# Designing an antibody Fv against an IS110 family transposase

The target is a bacterial IS110 family transposase, or possibly one domain of it. The site is a helix and its neighboring loops and strands, where hydrophobic side chains lie beside charged ones.

Target sequence: MKFYIKQHKYYCSIDLHTRSMYVCILDSKSQVKFHKNIKTSPDALMKAIKPYLDDLVVAHVLPALGSRFL

Starting Fv: VH: EVKLEESGGGLVQPGGSMKLSCATSGFTSVYYSVDWVRQSPEKGLEWVAEIMTFLGFSATYYAESVKGRFTISRDDSKRRVYLQMNTLRAEDTGIYYCTGNQQGLLGFNYWGQGTLVTVSA VL: DVVMTQTPLSLPVSLGNQASISCRSSQSLVDENGNTYLHWYLQKPGQSPKLLIYKVSNRYSGVPDRFSGSGSGTDFTLKISRVEAEDLGVYFCSQTSLDSSTFGSGTKLEIK

Predicted starting complex, target first:
């Protein structure tokens, strides 16, 4: 049995900057599904996450400015 | 449990304006969307507008038939989503449903009961 | 825009018999990751639409297993294996993308 029984399919981490953000999405086996620097805009973010919304959790949002979006 | 409840419908003249409100509750995901879908006997179900929310980011989208005339918005402090409708036309008449999704289906899982908008001279 | 075409528009059926409803899209609904956001809704008289089937073939919570969805690309089918009285109403297919959604014209399921 795995140590954590409530795993998710996808894990998202965001390194947020004023004009760009680095978005990384991993699956439950730590395989990279998305790893790109994109424009800091709602539309770009929604396009990036769309294929993974089935079971997506946010692991990290950096820096602290990004926490206002939680 | 997600609950959606529309209000603000009524009778309005062509060229007029109206603001619909959707009271929202029960969304628990970091992702959710709220949409307006309207229904008329002539056109059936027609998607109107969407506000998608992820980590506080919001993106809005509109059907071509309403771009430039309708604005979808949200007020998190009041737990409401609004549809501001300007320059109304007879073909905008219908039952307006507030609908939503938080399970990544990119569809319409939750529906309110609808509010009637009648655009008539 | 993606156009969704449903057939038939009216479907009379005897209770206990199978019903089959077709939905076609004007372009492929498969995205680059293999997802297909084709959904089916039922609107019973006097009610709001309710989700039945999501992403082609997945039954939503509480939907009886007599409902099934299938298809790929541009051609999709909803089947009801043994129609019951509570299944009457109008069935809609829809497609959803990031920035738009469209519905089929509906299929009214009625008792013969």
């Amino acid at each position: 049995m795995k140590f954590y029984i409530k795993q998710h399919k996808y894990y998202c981490s965001i390194d947020l900057h004023t004009r760009s953000m680095y978005v990384c999405i991993l699956d439950s086996k730590s395989q990279v599904k998305f790893h790109k620097n994109i424009k800091t805009s709602p539309d770009a973010l929604m396009k990036a996450i769309k294929p993974y919304l089935d079971d997506l959790v946010v692991a990290h949002v950096l820096p602290a400015l990004g926490s206002r979006f939680l | 449990e997600v609950k959606l409840e529309e209000s603000g419908g009524g009778l309005v003249q062509p060229g007029g304006s109206m603001k619909l409100s959707c009271a929202t509750s029960g969304f628990t995901s970091v992702y959710y969307s709220v949409d307006w879908v309207r229904q008329s006997p002539e056109k059936g179900l027609e998607w109107v507008a969407e506000i998608m929310t992820f980590l506080g980011f919001s993106a809005t989208y509109y059907a071509e038939s309403v771009k430039g005339r309708f604005t979808i918005s949200r007020d998190d402090s009041k737990r409401r989503v609004y549809l501001q409708m300007n320059t109304l036309r007879a073909e905008d008449t219908g039952i307006y449903y507030c609908t939503g999704n938080q399970q990544g289906l990119l569809g319409f899982n939750y529906w309110g009961q609808g509010t009637l908008v009648t655009v008539s001279a | 825009d993606v156009v969704m075409t449903q057939t038939p528009l009216s479907l009379p059926v005897s209770l206990g018999n199978q019903a089959s409803i077709s939905c076609r899209s004007s372009q492929s609904l498969v995205d680059e990751n293999g997802n297909t956001y084709l959904h089916w809704y039922l609107q019973k008289p006097g009610q709001s639409p309710k989700l039945l089937i999501y992403k082609v073939s997945n039954r939503y919570s509480g939907v009886p297993d007599r409902f099934s969805g299938s298809g790929s690309g541009t051609d999709f089918t909803l089947k009801i294996s043994r129609v019951e009285a509570e299944d009457l109403g109008v069935y809609f297919c829809s497609q959803t993308s990031l920035d738009s959604s469209t519905f089929g014209s509906g299929t009214k399921l009625e008792i013969k």

Numbering runs sequentially along each chain. All structures here are computed, and binding effects are predicted from those models rather than measured.

At the start, heavy-chain F54 in CDR-H2 lies against target L45, M46, I49, L56 and V58, while CDR-H1 and CDR-H3 meet target L53. Each step mutates the parent sequence, meaning the best design so far.

1. After heavy-chain G104E + light-chain Y37F, the binder is predicted to bind more loosely. In the parent sequence, the CDR-H3 glycine grazes target L53 and D54, and the CDR-L1 tyrosine grazes target K50 and P51. The variant cannot be placed reliably, but a glutamate near target D54 could be repelled.

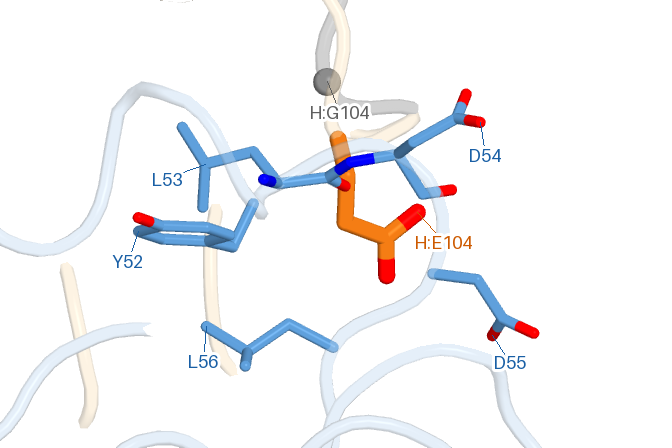
Heavy-chain G104E overlaid on the parent pose near target L53 and D54, with the old side chain gray, the new one orange and target residues blue. Each close-up shows one of several predicted models, with close polar atoms joined by dashes; the discussion ignores those that don't recur across predictions.

2. Following heavy-chain L106R + light-chain L98M, the target is expected to be bound about as well as before, and the parent sequence stays. In CDR-H3, leucine on target L53 gives way to arginine against the like-charged target K50. In CDR-L3, methionine loses the leucine's contacts with target M46 and K47. A new hydrogen bond from light-chain N33 to the target P51 backbone may compensate.

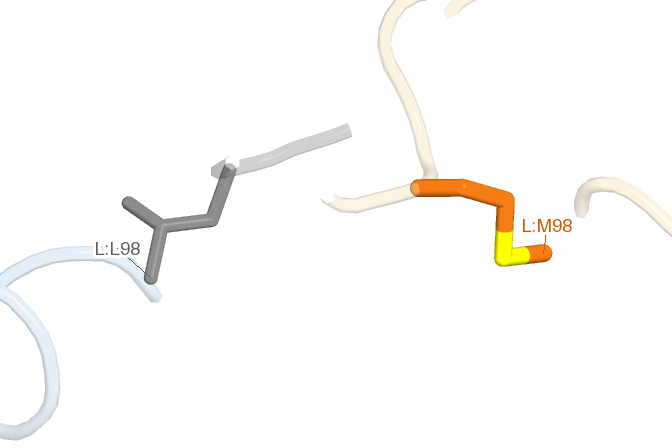
Light-chain L98M, with the old binder overlaid on the new pose and no target residue close enough to draw.

3. Should heavy-chain L55F + light-chain N33D be adopted, the target is predicted to be held more weakly. The leucine rests on target V58 and the asparagine on target P51. With no trustworthy model of the variant, I can only suspect extra bulk at one site or an unpaired charge at the other.

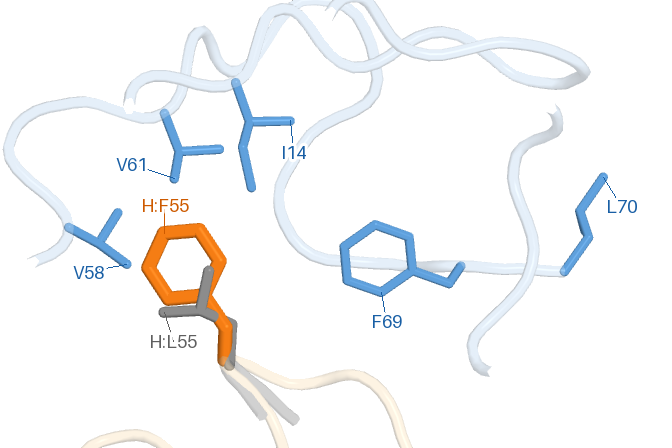
Heavy-chain L55F near target I14, V58 and V61.

4. Judged against the parent sequence, heavy-chain T53V+F57W+L106R + light-chain L98M has a firmer predicted hold, and all four mutations are carried forward. Heavy-chain F57 touches target P42, L45 and F69; the broader tryptophan gives up L45 but adds M21, T40 and S41. Valine, like threonine, only brushes target M46, and heavy-chain A59 and Y61 lose their contacts. Since the other two mutations are neutral together in step 2, the CDR-H2 pair probably supplies the gain.

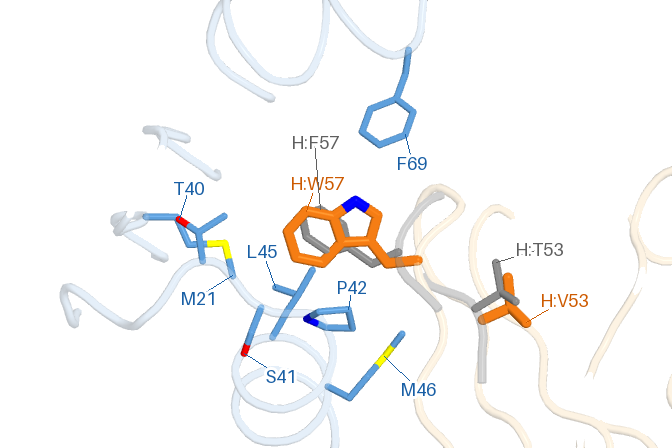
Heavy-chain F57W+T53V near target M21, T40, S41, P42 and M46.

5. In the modelled complex, heavy-chain M52A+L105I enhances affinity and joins the parent sequence. Alanine keeps the methionine's contact with target M46 but drops K50, and heavy-chain A59 regains target P42. Neither leucine nor isoleucine at heavy-chain 105 touches the target consistently. A smaller residue may let CDR-H2 settle against the helix, though the mutations are not tested separately.

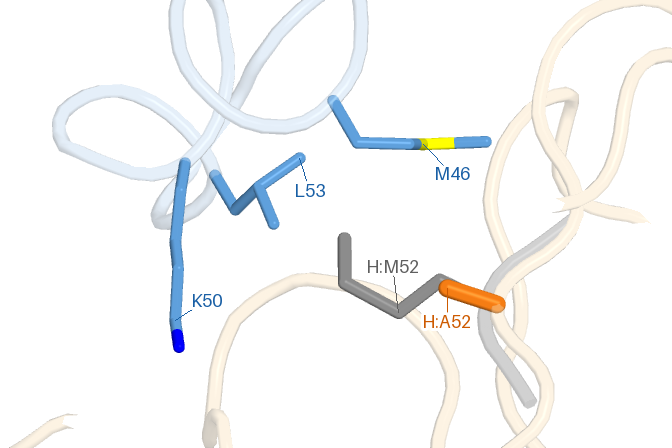
Heavy-chain M52A near target M46, K50 and L53.

6. After heavy-chain A52F+Q103Y+R106K + light-chain K55L, predicted binding is far looser. In the parent sequence, heavy-chain Q103 and R106 hydrogen-bond to the target backbone at L56 and K50, respectively, and light-chain K55 forms a salt bridge with target D54. The variant's placement is uncertain; it may lose those hydrogen bonds, or its phenylalanine may crowd target M46.

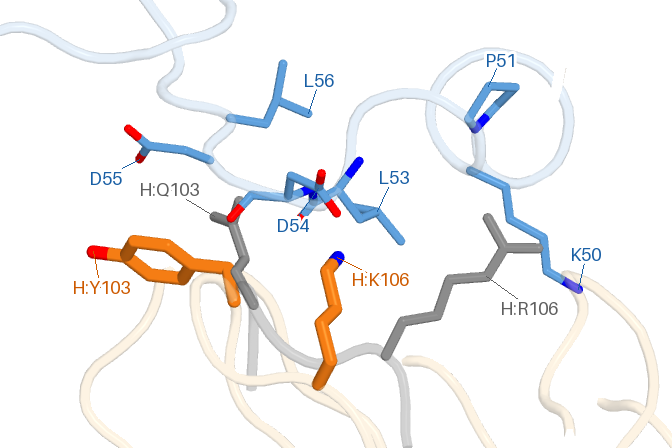
Heavy-chain Q103Y+R106K overlaid on the parent pose near target K50, L53 and L56.

7. Following heavy-chain V53F+W57L+A59I+G104Y, the target is expected to be bound far worse, with no dependable pose. Leucine probably cannot match the tryptophan's reach across target L16, M21, P42 and L45. The other mutations all add bulk, including at the glycine, whose backbone now hydrogen-bonds to that of target L53 and D54.

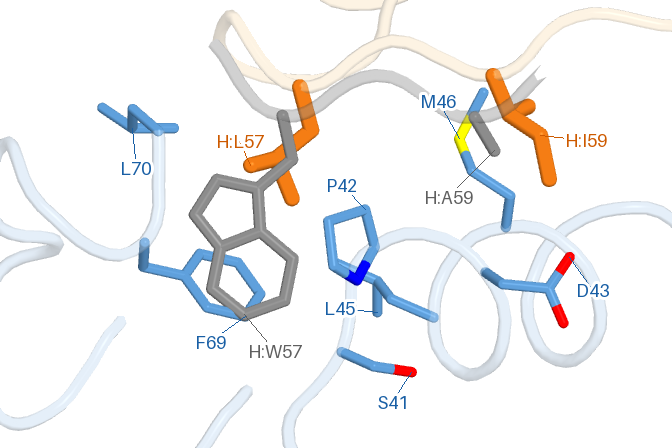
Heavy-chain W57L+A59I near target P42, D43 and L45.

8. Should heavy-chain F54V+L55F+W57H+G104L be adopted, the computed hold is far weaker. The new contacts are unresolved, but both large CDR-H2 aromatics shrink, and one turns polar against a mostly hydrophobic surface. Leucine may also disturb the glycine's backbone pairing with the target.

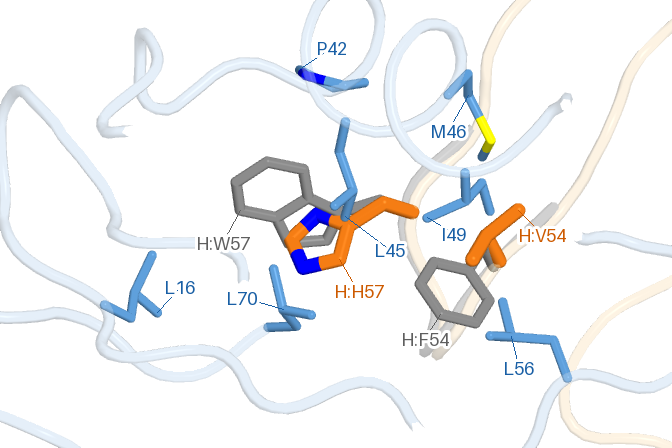
Heavy-chain W57H+F54V overlaid on the parent pose near target L16, P42, L45 and I49.

9. Against the parent sequence, heavy-chain V53F+F54L has a far looser predicted grip and no reliable placement. Leucine is hydrophobic but may cover target L45, M46, I49, L56 and V58 less fully than the ring does. Equally, the new phenylalanine may not fit where valine just brushes target M46.

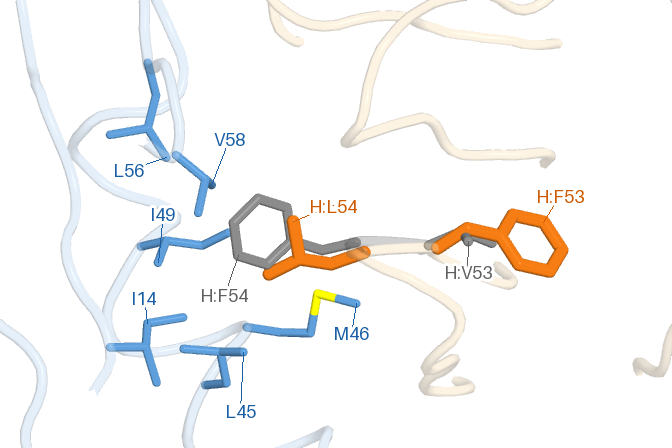
Heavy-chain F54L+V53F near target L45, M46, I49, L56 and V58.

10. For the complex, heavy-chain F54R+L55F+A59Q+R106K is predicted to reduce affinity sharply. No clear pose emerges, but arginine would bring a charge into the hydrophobic patch around target I49. Glutamine also needs more room than the alanine lying against target P42 and D43.

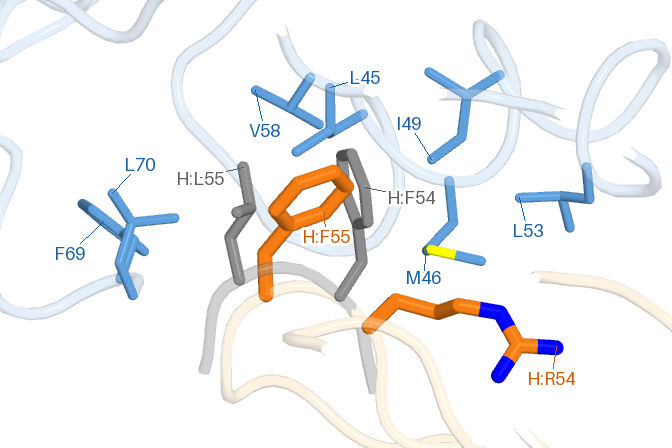
Heavy-chain L55F+F54R near target L45, M46, I49 and V58.

11. After heavy-chain N109A + light-chain K55L, the binder is predicted to bind tighter, and both mutations are kept. Heavy-chain 109 makes no lasting target contact either way, and the CDR-L2 leucine gives up the salt bridge to target D54, so local contacts do not explain the gain. The effect may be indirect: heavy-chain Y61 recovers its hydrogen bond to target D43, heavy-chain R106 reaches target L53, and light-chain D31 meets target P51.

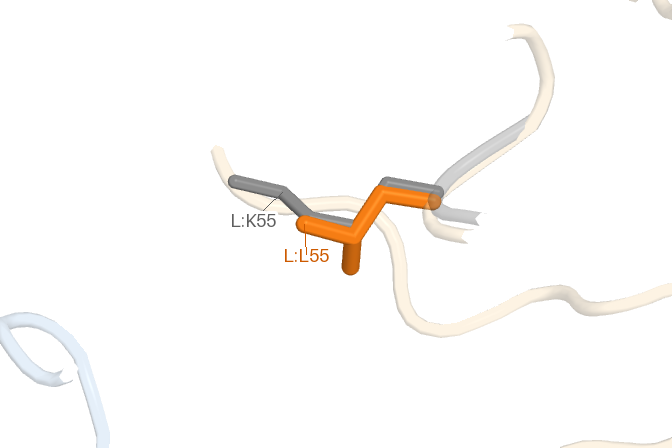
Light-chain K55L, with the old binder overlaid on the new pose and no target residue near enough to show.

12. Following heavy-chain A52Y + light-chain N33Y, the target is expected to be bound much less well. In the parent sequence, the asparagine hydrogen-bonds to target Y10, K33 and the P51 backbone, while the alanine sits against target M46. The variant's geometry is uncertain, but tyrosine could be too large for either spot.

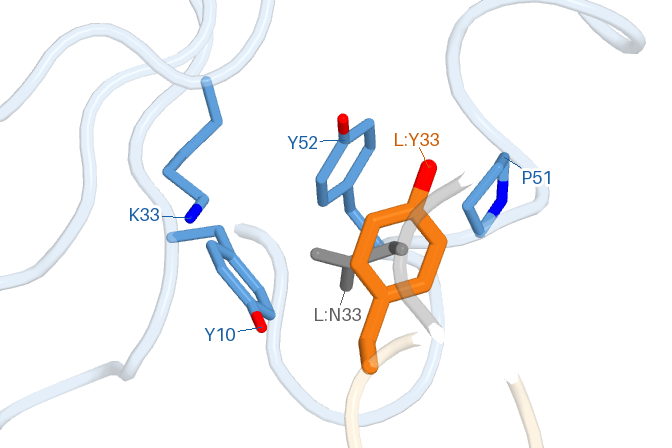
Light-chain N33Y near target Y10, K33, P51 and Y52.

13. Should heavy-chain W57L + light-chain D31N be adopted, the target is predicted to be held far more weakly. Tryptophan covers target L16, M21, S41, P42 and L45, whereas leucine reaches only P42 and F69. Asparagine loses the aspartate's contact with target P51. Heavy-chain A59 also leaves target P42, and the hydrogen bonds to target D43 and Y10 disappear, suggesting that both chains sit less well.

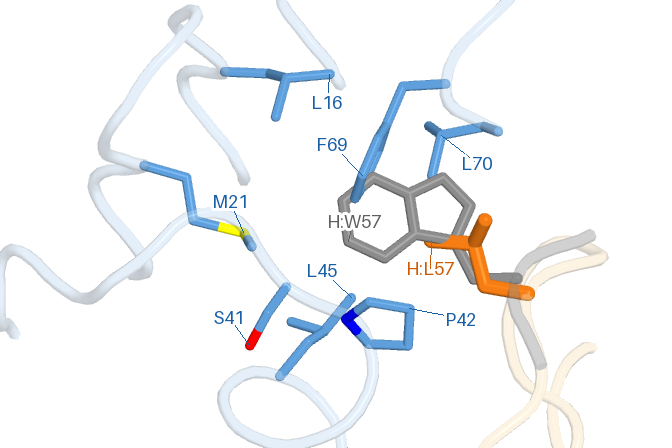
Heavy-chain W57L near target L16, M21, P42, L45 and F69.

14. Compared with the parent sequence, heavy-chain Y31I+Q103M+G104D + light-chain Y37H has a far looser computed hold, and its pose is unresolved. The heavy-chain tyrosine covers target M46 and L53, and the light-chain one covers target K50; smaller replacements may fall short. Methionine cannot reproduce the glutamine's hydrogen bond to the target L56 backbone, and aspartate could repel target D54.

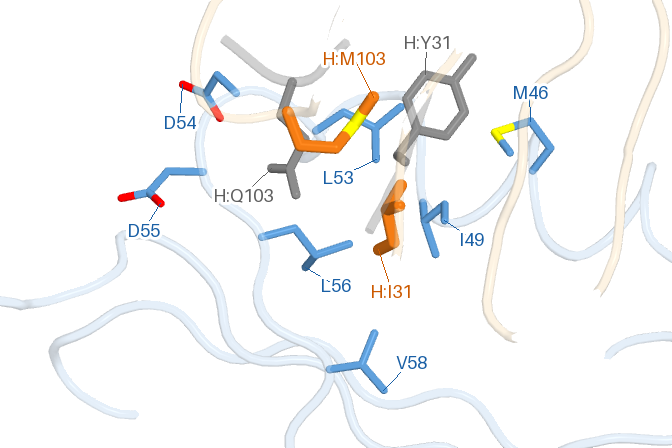
Heavy-chain Q103M+Y31I near target M46, L53 and L56.

15. In the complex, heavy-chain W57Q+R106I is predicted to lower affinity greatly. Without a credible pose, I infer two possible costs: glutamine lacks the broad ring that spans target L16, M21 and L45, and isoleucine has no side-chain donor to offer the target K50 backbone, to which the arginine bonds.

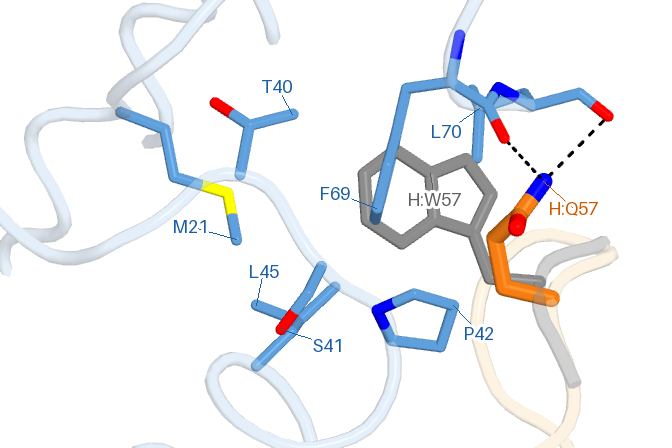
Heavy-chain W57Q near target M21, P42 and L45.

16. After heavy-chain Y31R + light-chain Y37Q, binding is expected to be far looser. The variant cannot be positioned with confidence. Arginine would put a charge beside hydrophobic target M46 and L53, and glutamine removes the ring lying against target K50.

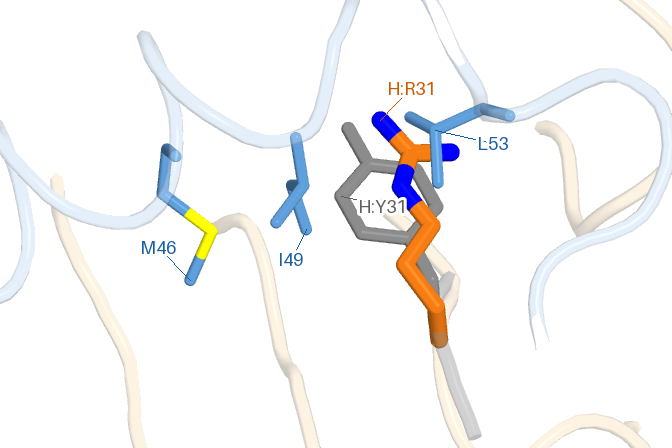
Heavy-chain Y31R overlaid on the parent pose near target M46, I49 and L53.

17. Following heavy-chain F54V + light-chain Y37Q, the target is predicted to be bound far worse, again without a dependable model. Valine is probably too short to span the target patch from L45 to V58. However, the light-chain mutation is shared with step 16 and could contribute to both losses.

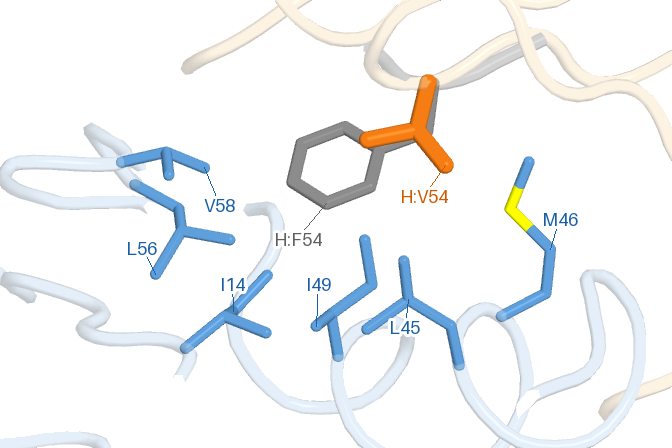
Heavy-chain F54V near target L45, M46, I49, L56 and V58.

The best design comes from step 11 and is predicted to bind far better than the start, with a confidently modelled interface. It carries heavy-chain M52A+T53V+F57W+L105I+L106R+N109A and light-chain K55L+L98M.

Final Fv: VH: EVKLEESGGGLVQPGGSMKLSCATSGFTSVYYSVDWVRQSPEKGLEWVAEIAVFLGWSATYYAESVKGRFTISRDDSKRRVYLQMNTLRAEDTGIYYCTGNQQGIRGFAYWGQGTLVTVSA VL: DVVMTQTPLSLPVSLGNQASISCRSSQSLVDENGNTYLHWYLQKPGQSPKLLIYLVSNRYSGVPDRFSGSGSGTDFTLKISRVEAEDLGVYFCSQTSMDSSTFGSGTKLEIK

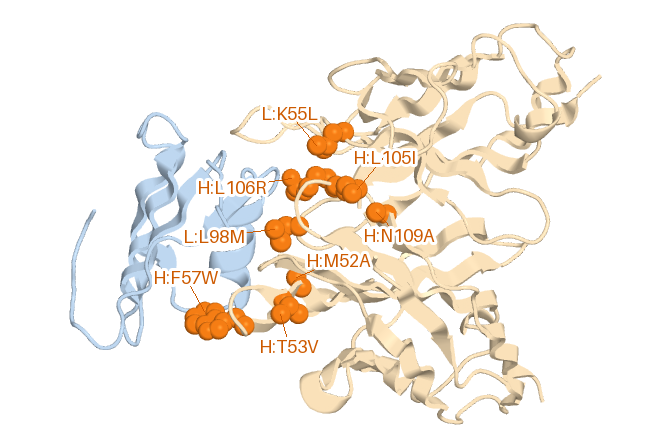
The final complex, with the target pale blue, the binder pale orange and side chains that differ from the start as orange spheres.

Because every step combines mutations, preferences at single positions are inferences. The predictions favor large aromatics on the target's hydrophobic face: heavy-chain F54 on target L45, M46, I49, L56 and V58, heavy-chain W57 on target L16, M21 and P42, and heavy-chain Y31 on target M46 and L53. Beside them, they favor small residues at heavy-chain 52 and 59, and leucine at 55.

Around that core, they favor hydrogen bonds. Heavy-chain Q103, G104 and R106 engage the target backbone between K50 and L56, and heavy-chain Y61 meets target D43. Light-chain N33 links target Y10, K33 and P51, while light-chain Y37 lies against target K50. The salt bridge to target D54 appears dispensable.

The predictions argue against shrinking or charging the core aromatics, adding bulk at heavy-chain 52, 53, 55 or 59, replacing light-chain N33, and giving heavy-chain G104 a side chain.